# A minibinder for the DUF1659 domain-containing protein of Peptoniphilus

Target sequence: MAKVNVSRKLKTKLNAGLGKNGKESYKTISLDRLEENVSTENALKVGEFIGKIVDKKVKSVTKVSEEEITSEL

Starting binder sequence: DEEEEEEEEFLRFRLRAVDNALDKILRDLGSDSRSRVYIDGSGFRIRFEGDRIYFEADDKHFVMARDDAIEVRDLLARIIDQLNEQ

Computed backbone of the complex, before any changes:
């Protein structure tokens, strides 16, 4: 029998200007242990709100789910 | 390096100021004050009218019902707490 653990995160990716290589760089603000039932509309509002607070353009707001599958032998 | 550390401190400071403002607005929703405006120094504005909360910056705004605003405020507070743990 396999055991599945799910972790969820909210990631807000902010444009941080040009990096050392001359490519655009990004700063990500993460929230761990995101609840499953957080609406995408509210998640987007949180990310846009953060961008306005810190005066950086929001590249993306992402809900991330990760499943860890292990054996229970 | 110093610029990245200053940006992180600035981010944390700004987020805490907004969390305090949101907490105050959410508290006022339980009172007889139905129209209030909270403004920070960056021109970001939070106000409420009836049971709706408006987040305004520049010429854009979000409108939320009370339950949605509570969820957004809770998420922001958790983000701030997580940043402080690092």
């Amino acid at each position: 029998m396999a055991k599945v653990n799910v972790s969820r995160k909210l990631k807000t990716k902010l444009n941080a200007g040009l990096g050392k290589n001359g490519k655009e760089s990004y700063k990500t603000i993460s929230l761990d242990r995101l609840e499953e039932n957080v609406s995408t509309e509210n998640a987007l509002k949180v990310g846009e709100f953060i961008g306005k607070i810190v005066d950086k353009k929001v590249k993306s707001v992402t809900k991330v789910s990760e499943e860890e599958i292990t054996s229970e032998l | 390096d110093e610029e990245e550390e200053e940006e992180e401190e600035f981010l944390r400071f700004r987020l805490r100021a907004v969390d305090n403002a949101l907490d105050k607005i959410l508290r006022d929703l339980g009172s007889d004050s139905r129209s209030r405006v909270y403004i920070d120094g960056s021109g970001f504005r939070i106000r409420f009218e009836g049971d709706r909360i408006y987040f305004e910056a520049d010429d854009k705004h979000f409108v939320m019902a009370r339950d949605d605003a509570i969820e957004v405020r809770d998420l922001l507070a958790r983000i701030i707490d997580q940043l402080n743990e690092q």

All structures here are computed, and every effect on binding is inferred from them rather than measured.

## The helices facing the target's Leu31 and Ile53

The first step puts leucine in place of the binder's Ile79, a predicted gain. From the binder's second helix, isoleucine rests against the target's Leu31; leucine also reaches Ile29 and Ile50. Although binder residues Arg78 and Gln82 lose their packing against Leu31, branching farther from the backbone seems to suit this hydrophobic patch. The variant becomes the current lead.

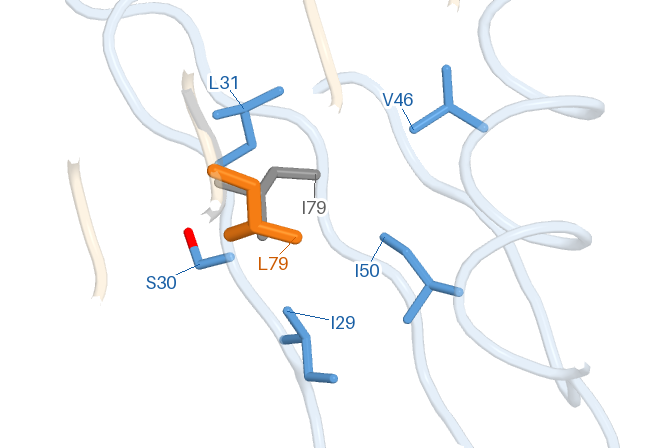
Leucine (orange, new) in place of Ile79 (gray, old), with target residues in blue, including Ile29, Leu31 and Ile50. Dashes in these pictures mark polar contacts in a single prediction; the text follows the consensus of the predictions, so the two can differ.

With tryptophan in place of Val18, in the binder's first helix, the design is less likely to bind, by the model. Both side chains touch the target's Phe49 and Ile53, so the large ring finds no new partner. Meanwhile binder residues Lys60 and Phe62 part from the target's Glu48, and Phe55 from its Lys52, suggesting that the bulk displaces the neighboring sheet. Valine stays.

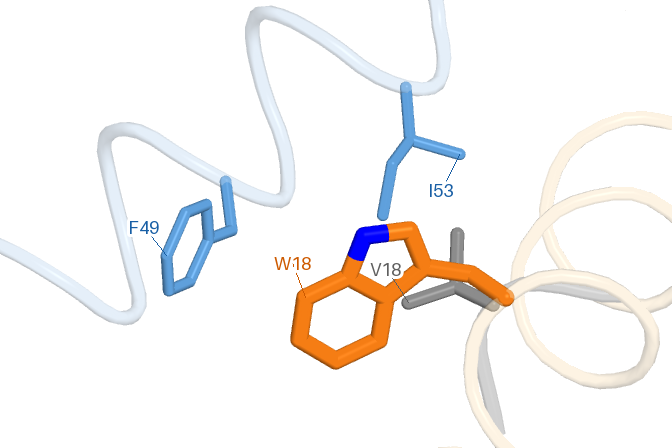
Tryptophan in place of Val18, beside the target's Phe49 and Ile53.

## The surface around the target's Lys45

Glutamate in place of Phe62, on the binder's fourth strand, is predicted to diminish binding. The ring lies against the target's Lys45 and Glu48, whose side chains offer nonpolar stems beneath their charged tips. Glutamate forms a salt bridge with Lys45 but also brings its negative charge close to Glu48, and the binder's Lys60 loses its own bridge to that residue. A neutral ring probably suits these mixed charges better, and it is kept.

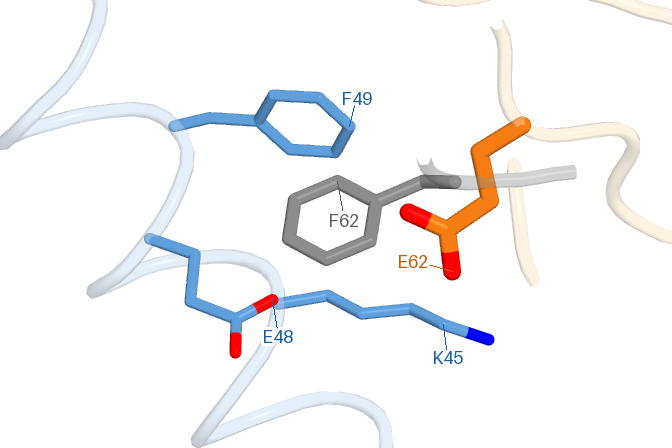
Glutamate in place of Phe62, with the target's Lys45, Glu48 and Phe49.

The next step combines threonine in place of the binder's Ser35, lysine in place of Ala57 and phenylalanine in place of Met64, for a large predicted loss. In the current lead, Ser35 sits in a loop with no lasting target contact, Ala57 touches the target's Lys52, and Met64 lies against its Lys45 and Phe49. The variant cannot be placed reliably on the target. Charge repulsion from Lys57 or crowding from Phe64 could contribute, but this step cannot separate them, and the set is dropped.

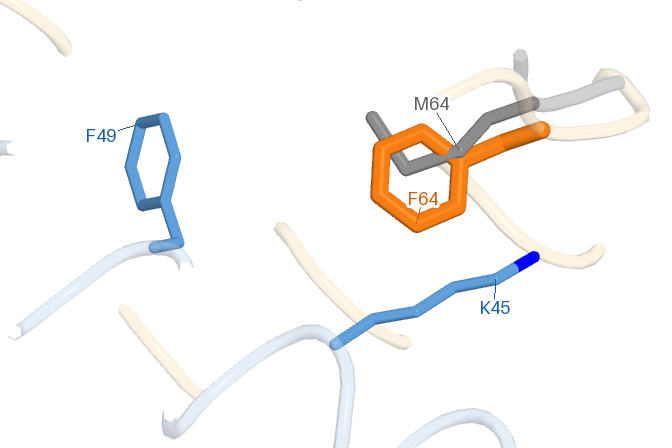
Phenylalanine in place of Met64, near the target's Lys45 and Phe49.

Isoleucine in place of Leu75, in the binder's second helix, brings a predicted loss. Leucine nestles among the target's Leu31, Val38 and Val46, whereas the isoleucine variant has no dependable bound arrangement. The two residues are the same size, so shape is the likely cause: isoleucine branches next to the backbone, which is less favorable in a helix and changes its reach. Leucine is retained.

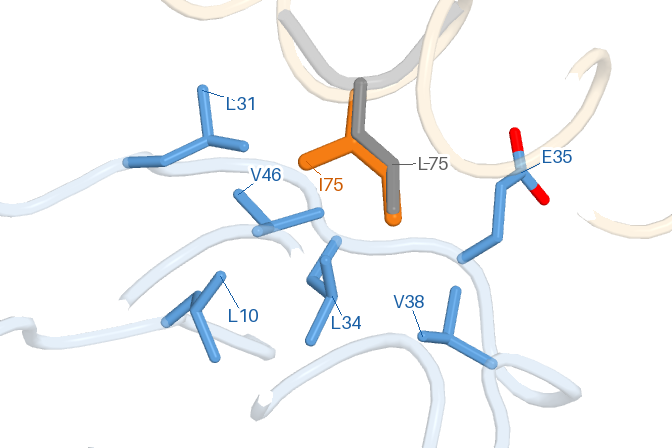
Isoleucine in place of Leu75, among target residues including Leu31, Val38 and Val46.

On its own, phenylalanine in place of the binder's Met64 makes the design far less likely to bind, by the model. Methionine's flexible chain fits against the target's Lys45 and Phe49; with a rigid ring there, no convincing complex emerges. The space may be too tight for it. This substitution alone is enough to cause a loss like that of the earlier trio, and Met64 stays.

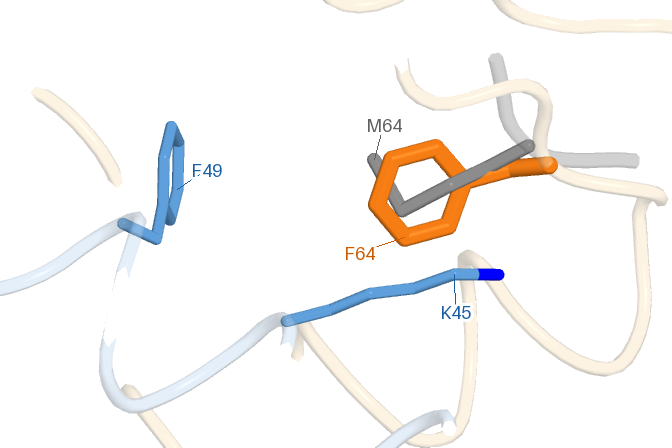
The single substitution of phenylalanine for Met64, by the target's Lys45 and Phe49.

Phenylalanine in place of Met64, now joined in the binder by lysine in place of Arg14 and threonine in place of Glu71, is predicted to diminish binding sharply. In the current lead, Arg14 hydrogen-bonds to the backbone of the target's Ile53 and Glu71 to its Asn42, and both also pack against those partners. The variant's position on the target is uncertain. Since Phe64 suffices for such a result, little can be learned about its companions, and none is adopted.

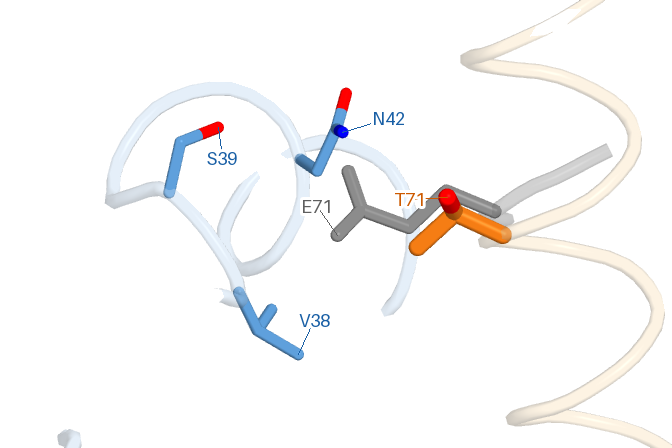
Threonine in place of Glu71, with the target's Val38, Ser39 and Asn42.

Another step joins phenylalanine in place of the binder's Met64 with glutamine in place of Asp68 and alanine in place of Val72. The result is a predicted loss, though a milder one than with Phe64 alone. The ring now settles against the target's Asn42 and Lys45, and Gln68 makes a backbone hydrogen bond with Asn42, which aspartate only grazes. However, Val72 packs against the target's Asn42, Lys45, Val46 and Phe49, while alanine merely brushes Asn42 and Val46. The smaller residue may make room for the ring at the cost of its own packing. The current lead stands.

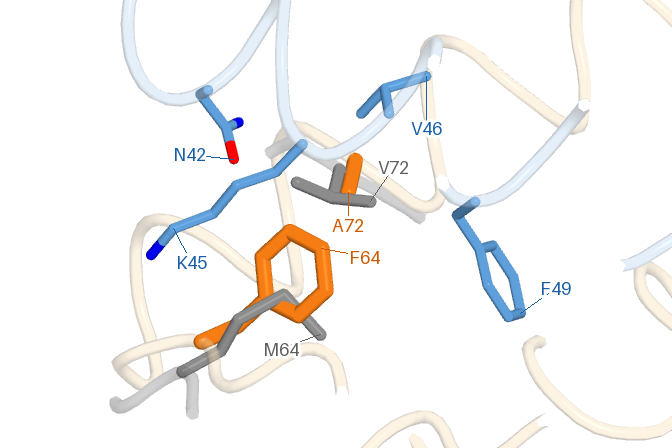
Alanine in place of Val72 and phenylalanine in place of Met64, with the target's Asn42, Lys45, Val46 and Phe49.

## The sheet opposite the target's Glu48

Lysine in place of the binder's Arg14, tyrosine in place of Phe55 and alanine in place of Arg78 together are predicted to boost binding greatly. On the third strand, Phe55 touches the target's Phe49 and Lys52; tyrosine keeps Phe49, exchanges Lys52 for Glu48 and adds a hydrogen bond to that glutamate. Lys14 still packs against the target's Ile53, without arginine's backbone hydrogen bond. Ala78 only skims the target's Leu31, giving up a salt bridge to Glu35 and hydrogen bonds to the backbone of Asp32 and Arg33.

Elsewhere, the binder's Phe10 and Phe44 come to rest on the target's Ile53 and Phe49, respectively, as a few other contacts lapse. Tyrosine's hydroxyl is a plausible source of the gain, but no variant isolates it. All three substitutions pass into the current lead.

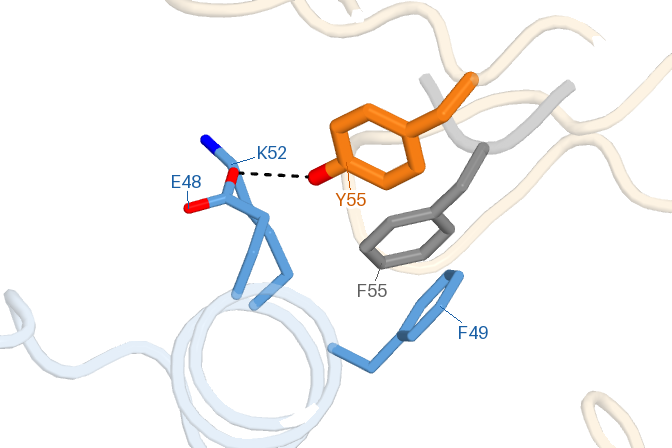
Tyrosine in place of Phe55, facing the target's Glu48, Phe49 and Lys52.

A large predicted loss follows from threonine in place of Arg45, on the binder's second strand. Neither residue keeps contact with the target, so direct interactions do not explain it. The binder's Tyr55 does lose its hydrogen bond and packing with the target's Glu48, and Phe10 leaves the target's Ile53, which hints at an indirect shift in the binder's seating. Arginine remains.

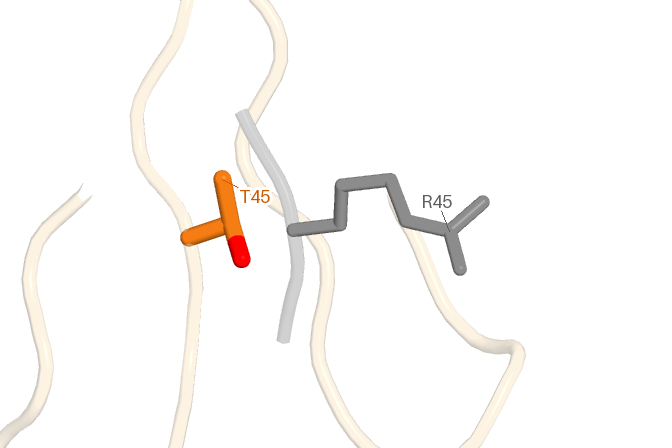
Threonine in place of the binder's Arg45, with no target residue close enough to be drawn.

With glutamate in place of the binder's Phe62, phenylalanine in place of Met64 and phenylalanine in place of Ile70, the design is much less likely to bind, by the model. In the current lead, Phe62 spans the target's Lys45, Glu48 and Phe49, Met64 touches Lys45, and Ile70 has no regular partner on the target. No trustworthy complex is found for the variant. The first two substitutions each cost the earlier lead something, so Phe70 cannot be judged. All are set aside.

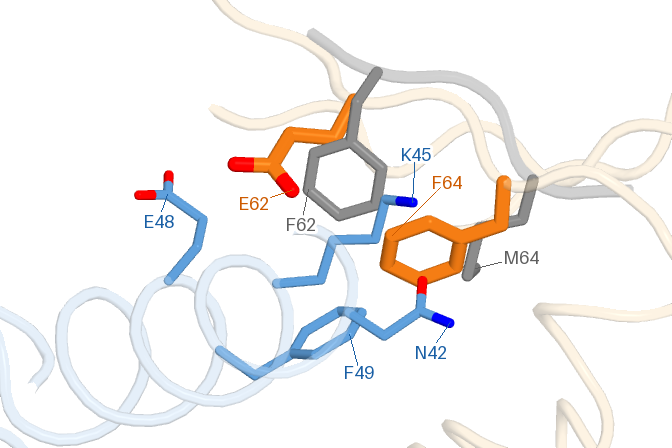
Glutamate in place of Phe62 and phenylalanine in place of Met64, laid onto the earlier design's pose by the target's Asn42, Lys45, Glu48 and Phe49.

## The flanking helices and the strands between them

Glycine in place of Ala77, in the binder's second helix, leaves predicted binding about the same. Neither residue engages the target, and glycine's tendency to loosen helices has no evident effect here. The current lead keeps alanine.

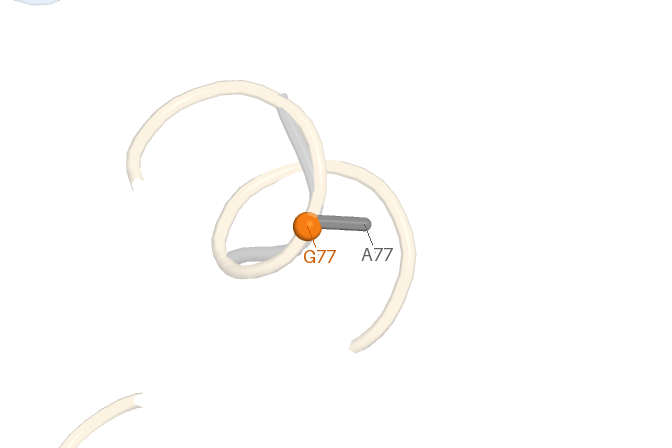
Glycine in place of Ala77, with no target residue near enough to show.

In the binder's first helix, aspartate in place of Glu4, arginine in place of Lys14 and tyrosine in place of Leu15 give a steep predicted loss. Beforehand, Glu4 scarcely reaches the target's Lys27, while Lys14 and Leu15 both lean on its Ile53. Afterward, the model cannot settle on a complex. Arg14 is accommodated in earlier designs, so the bulkier, more polar Tyr15 is a reasonable suspect, though it is not tested alone. None is carried forward.

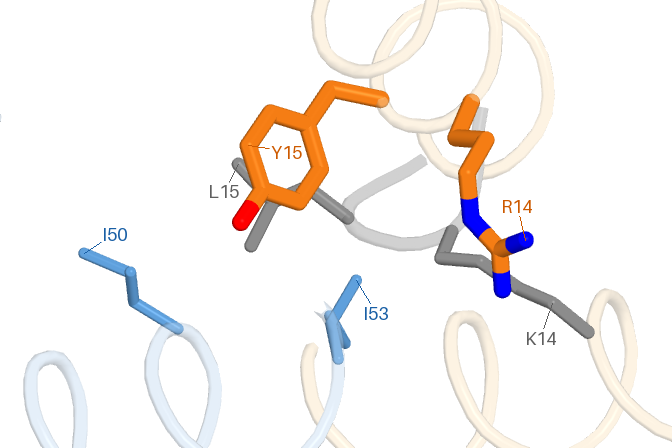
Tyrosine in place of Leu15 and arginine in place of Lys14, laid onto the earlier design's pose beside the target's Ile50 and Ile53.

Leucine in place of Ile46, on the binder's second strand, is predicted to diminish binding. Isoleucine touches the target's Phe49, and leucine loses that contact. The binder's first helix also rearranges its contacts, with Phe10 and Leu11 leaving the target's Ile53 as Leu11 meets Ile29 and Leu15 meets Ile50. Branching next to the backbone generally suits strands, and may help present this side chain to Phe49. Isoleucine stays.

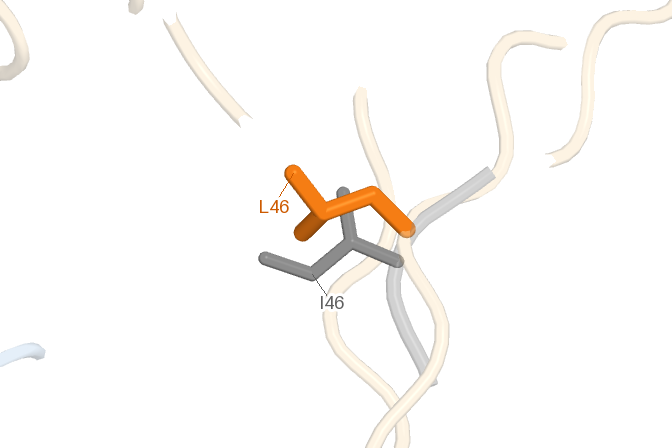
Leucine in place of Ile46, with the old binder laid onto the new pose and no target residue within drawing range.

Tyrosine in place of the binder's Phe10, glutamine in place of Asp59 and histidine in place of Met64 make binding far less likely, by the model. In the current lead, Phe10 covers the target's Ile53, Met64 meets its Lys45, and the loop residue Asp59 forms a salt bridge with its Lys52 while lying near the like-charged Glu48. The variant has no reliable placement. Glutamine would remove the attraction along with the repulsion, and histidine puts another ring at position 64, but the cause is unresolved. The set is discarded.

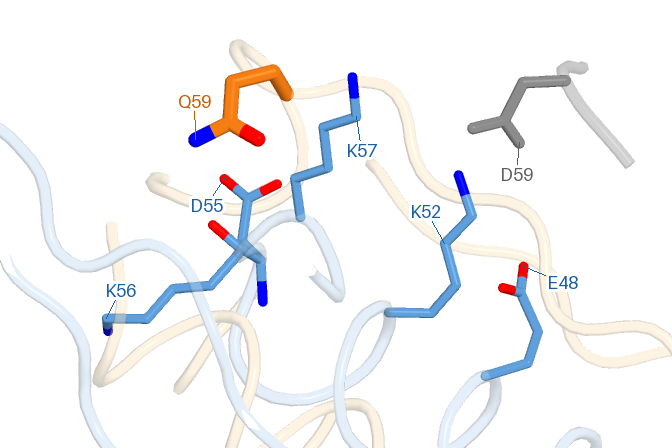
Glutamine in place of Asp59, laid onto the earlier design's pose near target residues including Glu48 and Lys52.

Tryptophan in place of Val63, on the binder's fourth strand, yields neither a clear predicted gain nor a loss. Both residues make only glancing contact with the target's Lys45. Neighbors along a strand point in opposite directions, so the ring probably faces away from the surface that Phe62 and Met64 engage. Valine is kept.

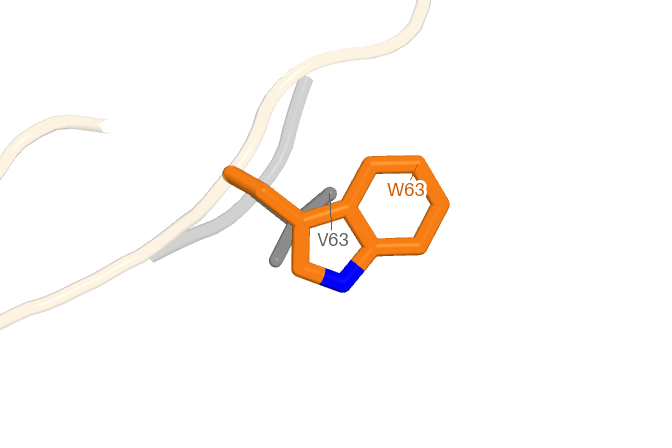
Tryptophan in place of Val63, with no target residue close enough to appear.

Valine in place of Ala78, in the binder's second helix, is predicted to diminish binding severely. Alanine lies just within reach of the target's Leu31, and with valine the complex is no longer predicted with confidence. Size alone seems an unlikely reason, since the longer arginine fits here in earlier designs. Branching next to the backbone may strain the helix or crowd the target. Alanine remains.

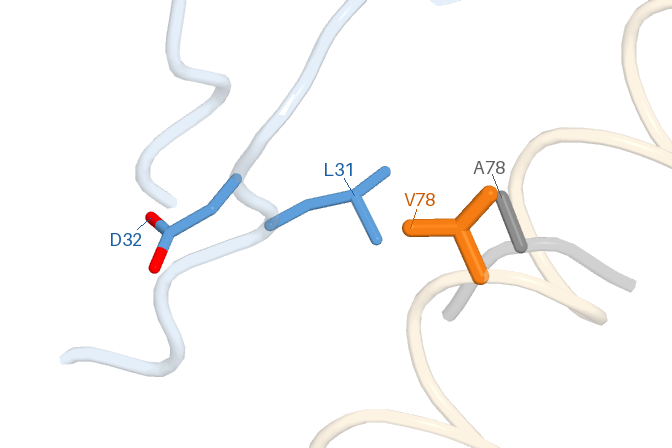
Valine in place of Ala78, beside the target's Leu31 and Asp32.

## What the target asks of a binder

The best design overall carries Lys14, Tyr55, Ala78 and Leu79. Its interface is confidently modelled, and it represents a large predicted gain over the starting binder.

Final binder sequence: DEEEEEEEEFLRFKLRAVDNALDKILRDLGSDSRSRVYIDGSGFRIRFEGDRIYYEADDKHFVMARDDAIEVRDLLAALIDQLNEQ

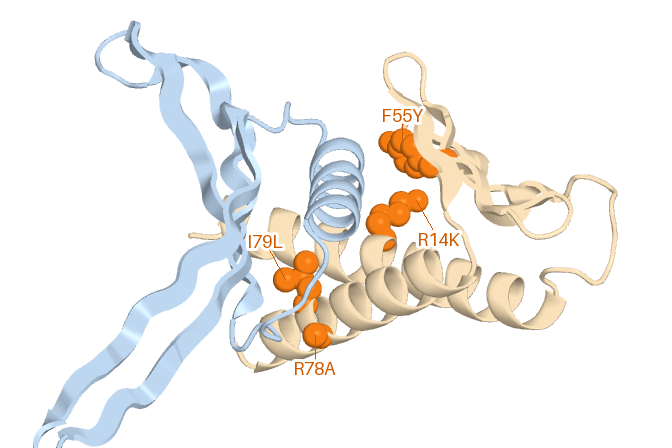
The final complex, with the target in pale blue, the binder in pale orange and the side chains that differ from the start as orange spheres.

The predictions favor broad, closely fitted hydrophobic coverage. Leucines at binder positions 75 and 79 together cover the target's Ile29, Leu31, Val38, Val46 and Ile50. The binder's Val18, Phe44, Ile46, Tyr55, Phe62 and Val72 surround the target's Phe49, while Phe10, Leu11, Lys14 and Leu15 cover its Ile53.

Beside the target's Lys45 and Glu48, the model prefers a neutral ring at binder position 62 and flexible methionine at 64. The best design also offers Glu48 a hydrogen bond from Tyr55, which arrives together with Lys14 and Ala78. Polar contacts line the edge: binder residue Glu7 pairs with the target's Lys27 and Lys56, Asp59 with its Lys52, Glu71 with its Ser39 and Asn42, and Glu85 with its Arg33.

The predictions disfavor tryptophan at binder position 18, glutamate at 62, phenylalanine at 64, and residues branched next to the backbone at 75, 78 and 79, although the strand at 46 prefers just such a residue. Positions 63 and 77 tolerate the substitutions tried, but the binder's Arg45 is best retained even though it makes no lasting contact with the target.